Side-chain swaps in a nanobody against a YgiT-type zinc finger protein

The target is a bacterial YgiT-type zinc finger domain-containing protein: MKPTDPASCPLCGGRQESGTTTFTAELGFGVVVIRNVPARICQQCGEAWIDDAVAEALERRVNDARVQRQQVAVFAM

The starting nanobody, numbered sequentially along its chain: QVQLQESGGGLVQAGGSLRLSCAASGRTSSISSMGWFRQAPGKEREFVAAVNIIYGRTYNADSVKGRFTISRDNAKNTVSLQMNSLKPEDTAVYYCAAVVRDIRTGSQEIYWGQGTQVTVSS

Computed backbone of the complex, before any changes:
Amino acid sequence: MKPTDPASCPLCGGRQESGTTTFTAELGFGVVVIRNVPARICQQCGEAWIDDAVAEALERRVNDARVQRQQVAVFAM
Amino acid sequence: QVQLQESGGGLVQAGGSLRLSCAASGRTSSISSMGWFRQAPGKEREFVAAVNIIYGRTYNADSVKGRFTISRDNAKNTVSLQMNSLKPEDTAVYYCAAVVRDIRTGSQEIYWGQGTQVTVSS
């Protein structure tokens, strides 16, 4: 594990590569699916890591769907 | 907001086997991965094995490949580490870890257990 390398996976220390992931949020009354979410994909453990700016964008999309009470919402980034 | 409880550690002779378990409690629906790390005295903590909870894929460090198997019990938010062909070099405190993804924002956080001692005698 490379403890100080910012490109290292926070869980396992493995090498990360740029990629995308699918994010799903369950609202109870509906579901939001957001495709093509930019992420760093750990090549050792497979976990997808999302930057804070991307996470903020996801939160905005989910909150919009919640306020509008959408039963199914699918977005792409 | 996630608590992890390890069990199954102990003393075993070289060549023997142990099975570790880690039970997650609290807000467990947001766990995306679980795994095991270990730390021997005077050494840095090192990755042992992990499982992606969503897809079920497992990953092992090269040093334990073929000897250790991580598995998941879907019904109980529990992961286990089957450790076979144990060597004195496997002696360490073994820690369970979980990656929690906030479903509102996608933000991630790692939670750690308190550890369980594994001692392999020659």
């Amino acid at each position: 594990m490379k403890p100080t390398d910012p490109a290292s996976c926070p869980l396992c220390g493995g090498r990360q590569e740029s990629g995308t992931t699918t994010f799903t949020a369950e609202l109870g009354f509906g579901v939001v699916v957001i495709r093509n979410v930019p992420a760093r994909i750990c090549q050792q453990c497979g976990e997808a890591w999302i930057d804070d700016a991307v996470a903020e964008a996801l939160e905005r999309r989910v909150n919009d769907a919640r306020v509008q009470r959408q039963q199914v919402a699918v977005f792409a980034m | 907001q996630v608590q992890l409880q390890e069990s199954g550690g102990g003393l075993v002779q070289a060549g023997g086997s142990l099975r570790l378990s880690c039970a997650a409690s609290g807000r467990t629906s947001s766990i995306s991965s679980m795994g095991w790390f270990r730390q021997a005295p005077g050494k840095e903590r090192e990755f042992v094995a992990a499982v992606n909870i969503i897809y079920g894929r497992t990953y092992n460090a090269d040093s334990v490949k073929g000897r250790f198997t991580i598995s998941r019990d879907n019904a109980k938010n529990t992961v286990s580490l089957q450790m076979n062909s144990l060597k004195p070099e496997d002696t360490a405190v073994y820690y369970c870890a979980a990656v929690v993804r906030d479903i509102r924002t996608g933000s991630q956080e790692i939670y750690w257990g308190q550890g369980t001692q594994v001692t392999v005698s020659s």

All structures and outcomes here are computed predictions, and none has been tested by experiment.

What does G56->D + G106->M do to the starting nanobody? Predicted binding is stronger, and this mutant becomes the working design. In CDR3, G106 only grazed the target, whereas methionine lies against target F23 and the helix residues A55, L58, E59 and V62. Binder position 56 makes no lasting contact either way, though binder N52 gains a hydrogen bond to the backbone of target G46. Covering a largely nonpolar patch is the likely benefit, but the swaps are not tested separately.

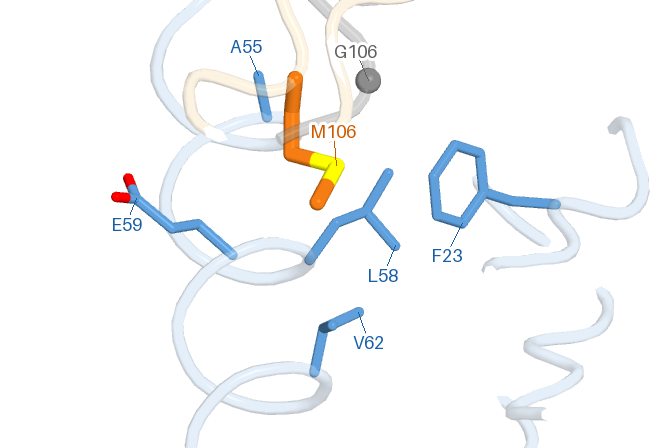
G106->M beside target F23, A55, L58, E59 and V62, with the old side chain gray, the new one orange and target residues blue. Dashes in these pictures mark polar contacts in a single prediction; the text goes by what most predictions agree on, which may be fewer bonds.

How does S32->R + R101->K + T105->N fare? It weakens predicted binding and is dropped. Binder S32 hydrogen-bonded to target E47, while binder R101 formed a salt bridge with that glutamate, touched target F23 and bonded to the A48 backbone. Binder T105 was peripheral. The mutant cannot be placed reliably, but lysine may be unable to reproduce arginine's several simultaneous contacts.

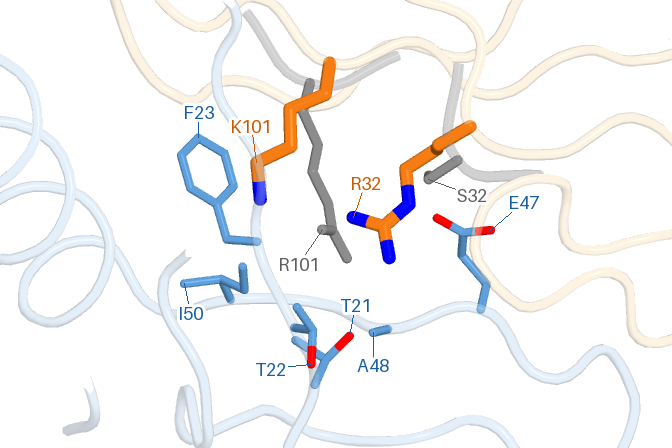
R101->K and S32->R near target F23, E47, A48 and I50.

What comes of Y55->F + I110->L? Predicted binding is much weaker, so the working design stands. Binder Y55 only brushed target T21 and T22, but I110 rested on target P10, L11 and W49. Leucine branches differently and might fit that surface poorly, although with two swaps and no dependable pose this remains a guess.

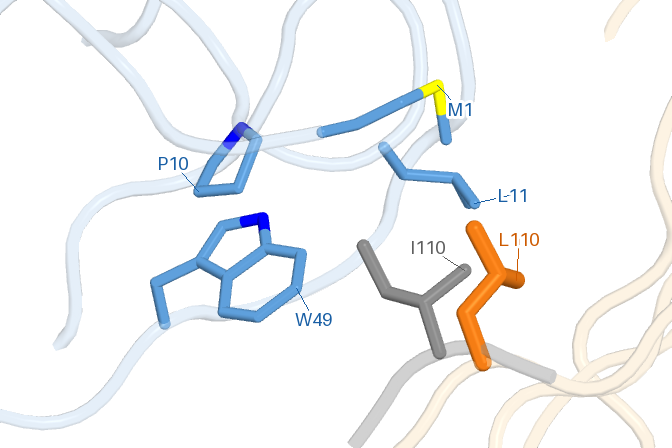
I110->L with target M1, P10, L11 and W49.

And Y55->H + V99->L? This pair gives far weaker predicted binding and is set aside. Binder Y55 had little contact to lose, whereas V99 in CDR3 sat against target L11, E47 and W49. The mutant's placement is uncertain, but leucine's extra carbon may be hard to accommodate where valine fits closely.

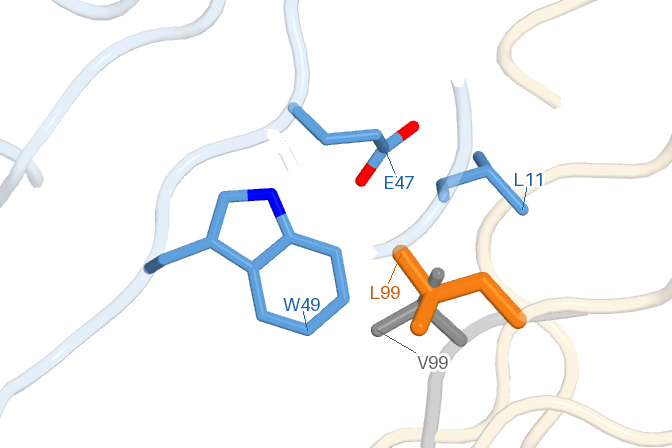
V99->L among target L11, E47 and W49.

What happens with V99->W + I103->N? Predicted binding falls sharply, and neither swap is kept. Binder I103 merely skimmed target E26, so suspicion falls on the tryptophan, which must fit a double ring into valine's space beside target L11 and W49. Crowding is plausible, though no trustworthy pose confirms it.

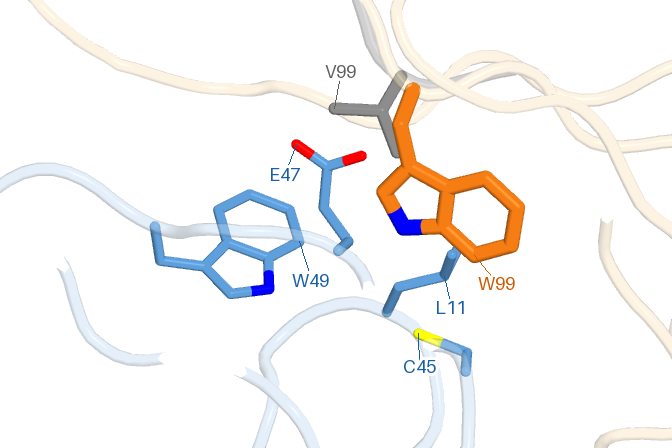
V99->W laid onto the earlier design's pose, with target L11, C45, E47 and W49.

Where does M106->F + S107->K lead? It strengthens predicted binding, and both swaps join the working design. Like methionine, F106 meets target F23, L58, E59 and V62, and its rigid ring may suit this nonpolar patch better. Binder S107 had no regular partner, while lysine leans on target D52, bringing positive charge near an acid. Either swap could contribute.

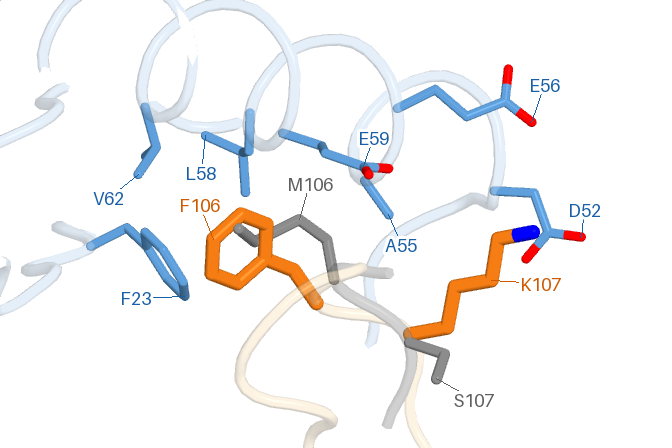
M106->F and S107->K near target F23, D52, L58, E59 and V62.

What is the effect of F106->G + K107->S? Predicted binding becomes much weaker, so F106 and K107 stay. Glycine keeps only glancing contact with target F23, I50 and L58, and serine gives up target D52. Binder T105 settles against target E59 without making up the difference. This fits the idea that the patch needs a large hydrophobic side chain.

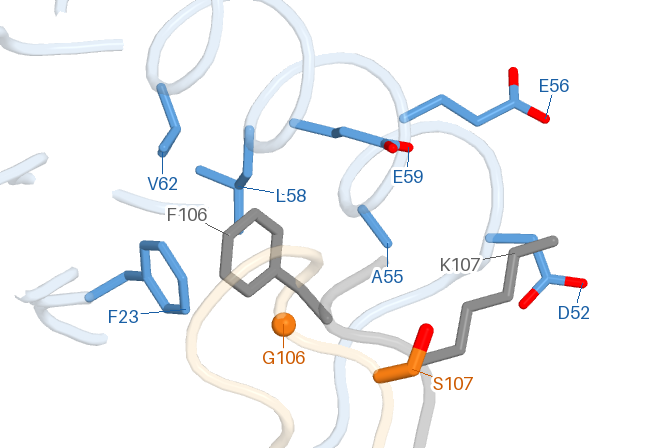
F106->G and K107->S beside target F23, D52, L58, E59 and V62.

How about S32->Y + Y59->V + Q108->I? The mutant is predicted to bind far more weakly and is discarded. Binder Q108 hydrogen-bonded to target E47 and the backbone of A48 and I50, which isoleucine's side chain cannot do. Binder S32 also bonded to target E47, and Y59 covered target Q44, C45 and G46. With three contact sites changed and no reliable pose, the loss cannot be apportioned.

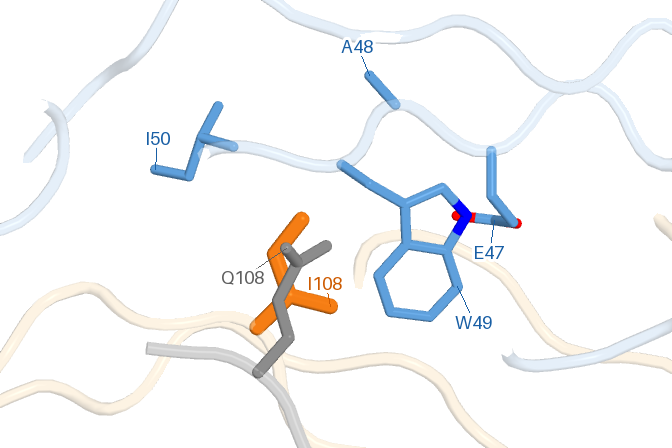
Q108->I with target E47, A48, W49 and I50.

What follows from S33->T + Y55->E + I103->L? Stronger predicted binding makes this the working design. In CDR1, threonine keeps serine's hydrogen bond to target E47. Binder position 55 trades a faint touch on target T21 for one on G46, position 103 still has no steady partner, and binder K107 loosens from target D52. These contacts do not explain the gain.

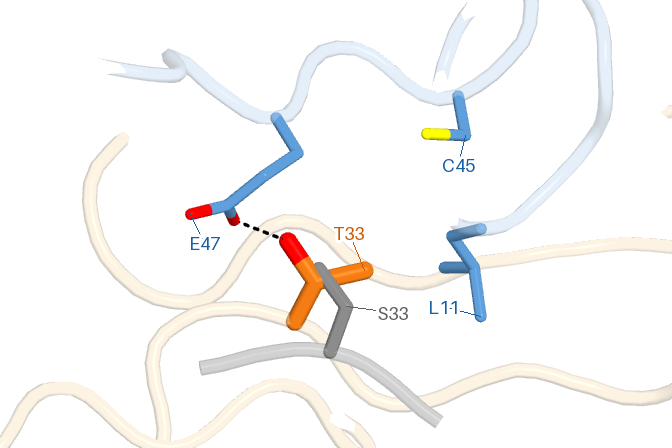
S33->T near target L11, C45 and E47.

How does V99->A + Q108->F compare? Predicted binding is far weaker, and the pair is rejected. Alanine still reaches target E47 but loses L11 and W49. Phenylalanine keeps glutamine's contact with target W49 but none of its hydrogen bonds, and binder W112 comes away from target L11. Lost packing and lost polar bonds probably both matter.

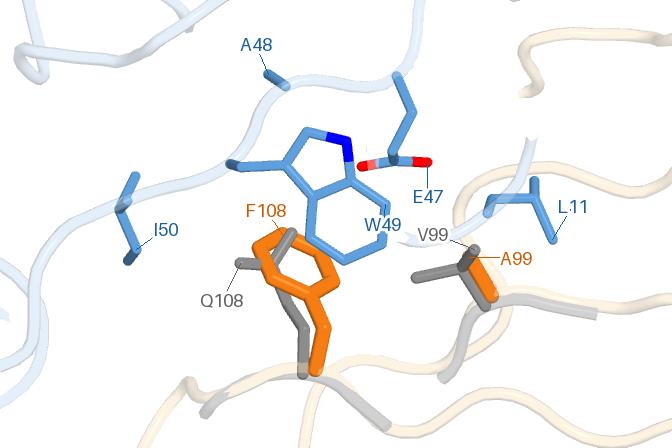
Q108->F and V99->A among target L11, E47, A48, W49 and I50.

What does E55->Y + K107->R bring? Predicted binding is essentially unchanged, and the working design is retained. Arginine forms salt bridges with target D52 and E56, where lysine only grazed the helix. Binder position 55 stays marginal, and binder A50 gains contact with target C45. The new bridges may be worth little because water competes for charged groups, or the other swap may offset them.

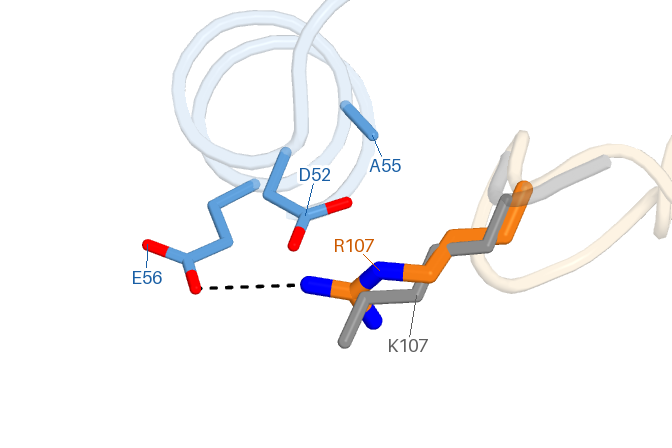
K107->R beside target D52, A55 and E56.

What about E55->W + Y59->R + F106->L? This mutant has weaker predicted binding and is not adopted. Leucine holds target F23, L58 and E59 but loses A55 and V62. Binder R59 exchanges contact with target G46 for a hydrogen bond to the Q43 backbone, and W55 finds no stable partner. Binder N52 also loses its bond to target G46, and R101 its salt bridge to target E47, so several causes are possible.

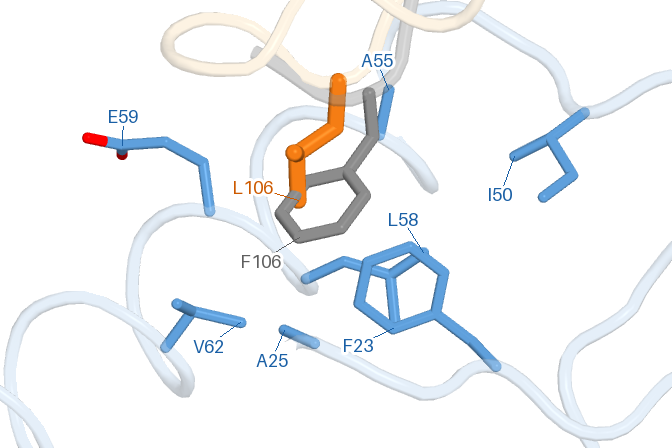
F106->L with target F23, A55, L58, E59 and V62.

How does the design respond to R104->P + T105->A + I110->Y? Predicted binding weakens greatly, so all three swaps are left behind. Tyrosine retains target P10 and L11 but misses W49, which binder V99 loses too. Binder R101 leaves target F23, and F106 shifts from target E59 toward I50. Binder P104 stays peripheral, while the A105 backbone bonds to target E59. The bulky tyrosine or the stiff proline may be distorting CDR3.

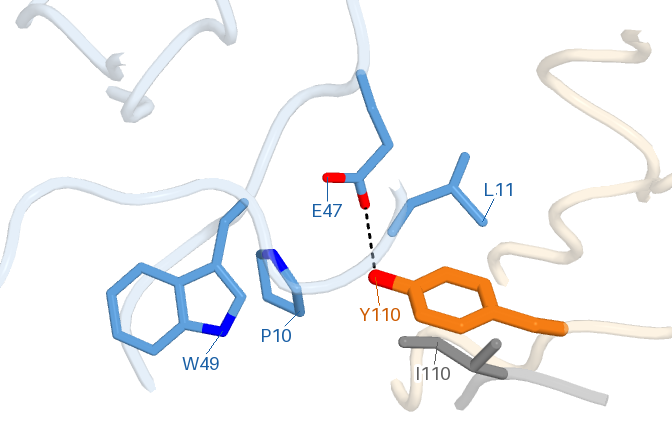
I110->Y near target P10, L11, E47 and W49.

What results from T33->I + K107->E + Q108->R? Much weaker predicted binding leaves the working design as it is. No credible pose emerges, so only chemistry offers reasons. Isoleucine lacks the hydroxyl that bonded to target E47, and glutamate brings negative charge near target D52 and E56. Arginine may be too long to copy glutamine's bonds to the target strand.

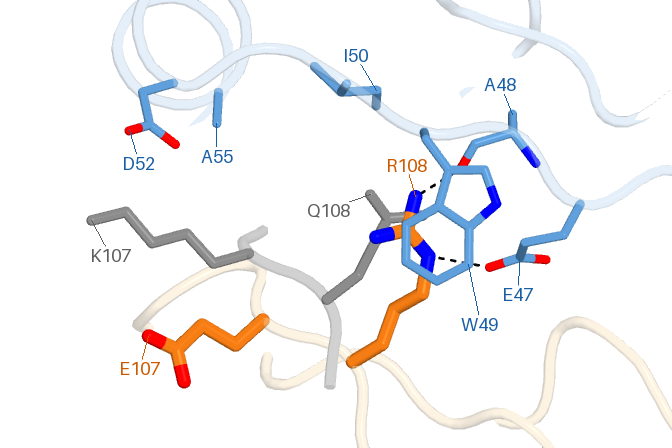
Q108->R and K107->E beside target E47, A48, W49, I50 and D52.

How does V99->A + Q108->G turn out? Binding is predicted to be far weaker, and the mutant is dropped. Alanine again loses target L11 and W49, while glycine forfeits glutamine's hydrogen bonds and scarcely reaches W49. Binder R101 slips off target F23, though K107 gains a salt bridge to target D52. Both mutants with A99 also change Q108, so the two costs remain entangled.

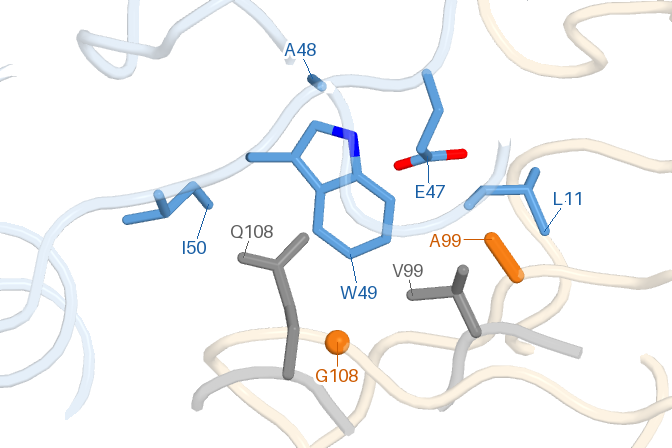
V99->A and Q108->G with target L11, E47, A48, W49 and I50.

What does S30->G + I53->F + I54->A do? Predicted binding is stronger, and the swaps enter the working design. None of these CDR1 and CDR2 positions holds a steady target contact before or after. An effect on loop shape is conceivable, but the contacts offer no explanation.

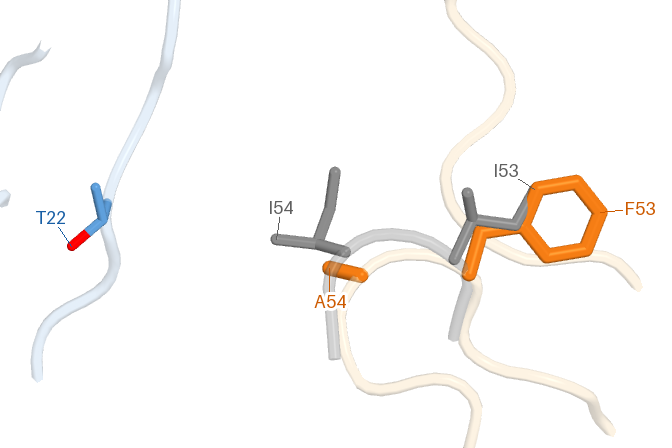
I54->A and I53->F shown with target T22.

And what of A54->I + K107->R? It makes predicted binding weaker and is not carried forward. Binder position 54 still has no lasting contact, while arginine again replaces lysine's light touch with salt bridges to target D52 and E56. Restoring isoleucine may undo an indirect benefit, although that swap is not isolated. Neither mutant with R107 improves on its working design.

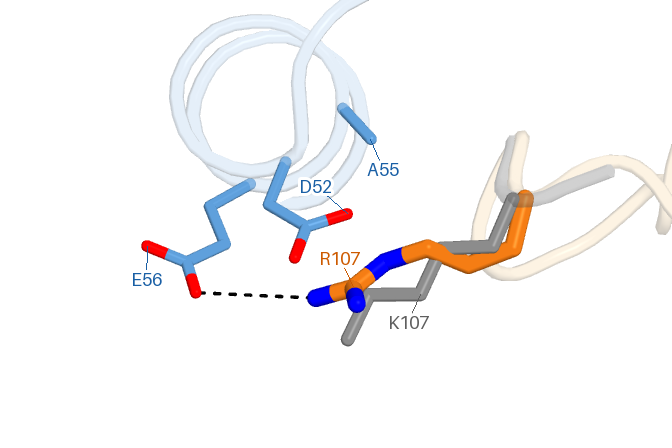
K107->R near target D52, A55 and E56.

The best design overall carries S30->G + S33->T + I53->F + I54->A + Y55->E + G56->D + I103->L + G106->F + S107->K. Its predicted binding is far stronger than the starting nanobody's, and its interface is modelled with confidence.

Its sequence is: QVQLQESGGGLVQAGGSLRLSCAASGRTSGISTMGWFRQAPGKEREFVAAVNFAEDRTYNADSVKGRFTISRDNAKNTVSLQMNSLKPEDTAVYYCAAVVRDLRTFKQEIYWGQGTQVTVSS

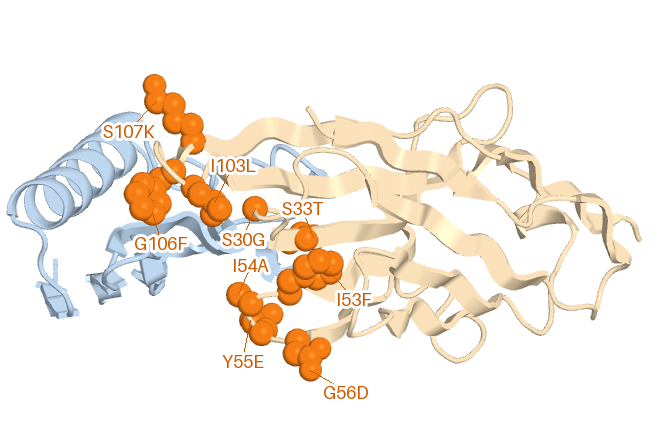
The whole final complex, with the target pale blue, the binder pale orange and side chains that differ from the start as orange spheres.

The predictions favor an interface led by CDR3. Binder position 106 suits a large hydrophobic side chain, phenylalanine in the best design, covering target F23 and the helix face around L58 and V62. Binder V99 and I110 supply compact, branched side chains for target L11 and W49. Target E47 gathers hydrogen bonds from binder S32, T33 and Q108 and a salt bridge from R101, with Q108 and R101 also bonding to the target backbone. Binder aromatics F37, F47, Y59 and W112 cover the target loops around L11, C12, Q44 and C45.

The predictions disfavor replacing binder V99, R101, Q108 or I110, shrinking F106 or putting bulk at position 32, though every such change came with other swaps. Lysine at binder position 107 sits acceptably beside the acidic target helix, but arginine's extra salt bridges show no advantage. They favor keeping the hydrogen bonds around target E47 intact while closely covering the nonpolar patches nearby.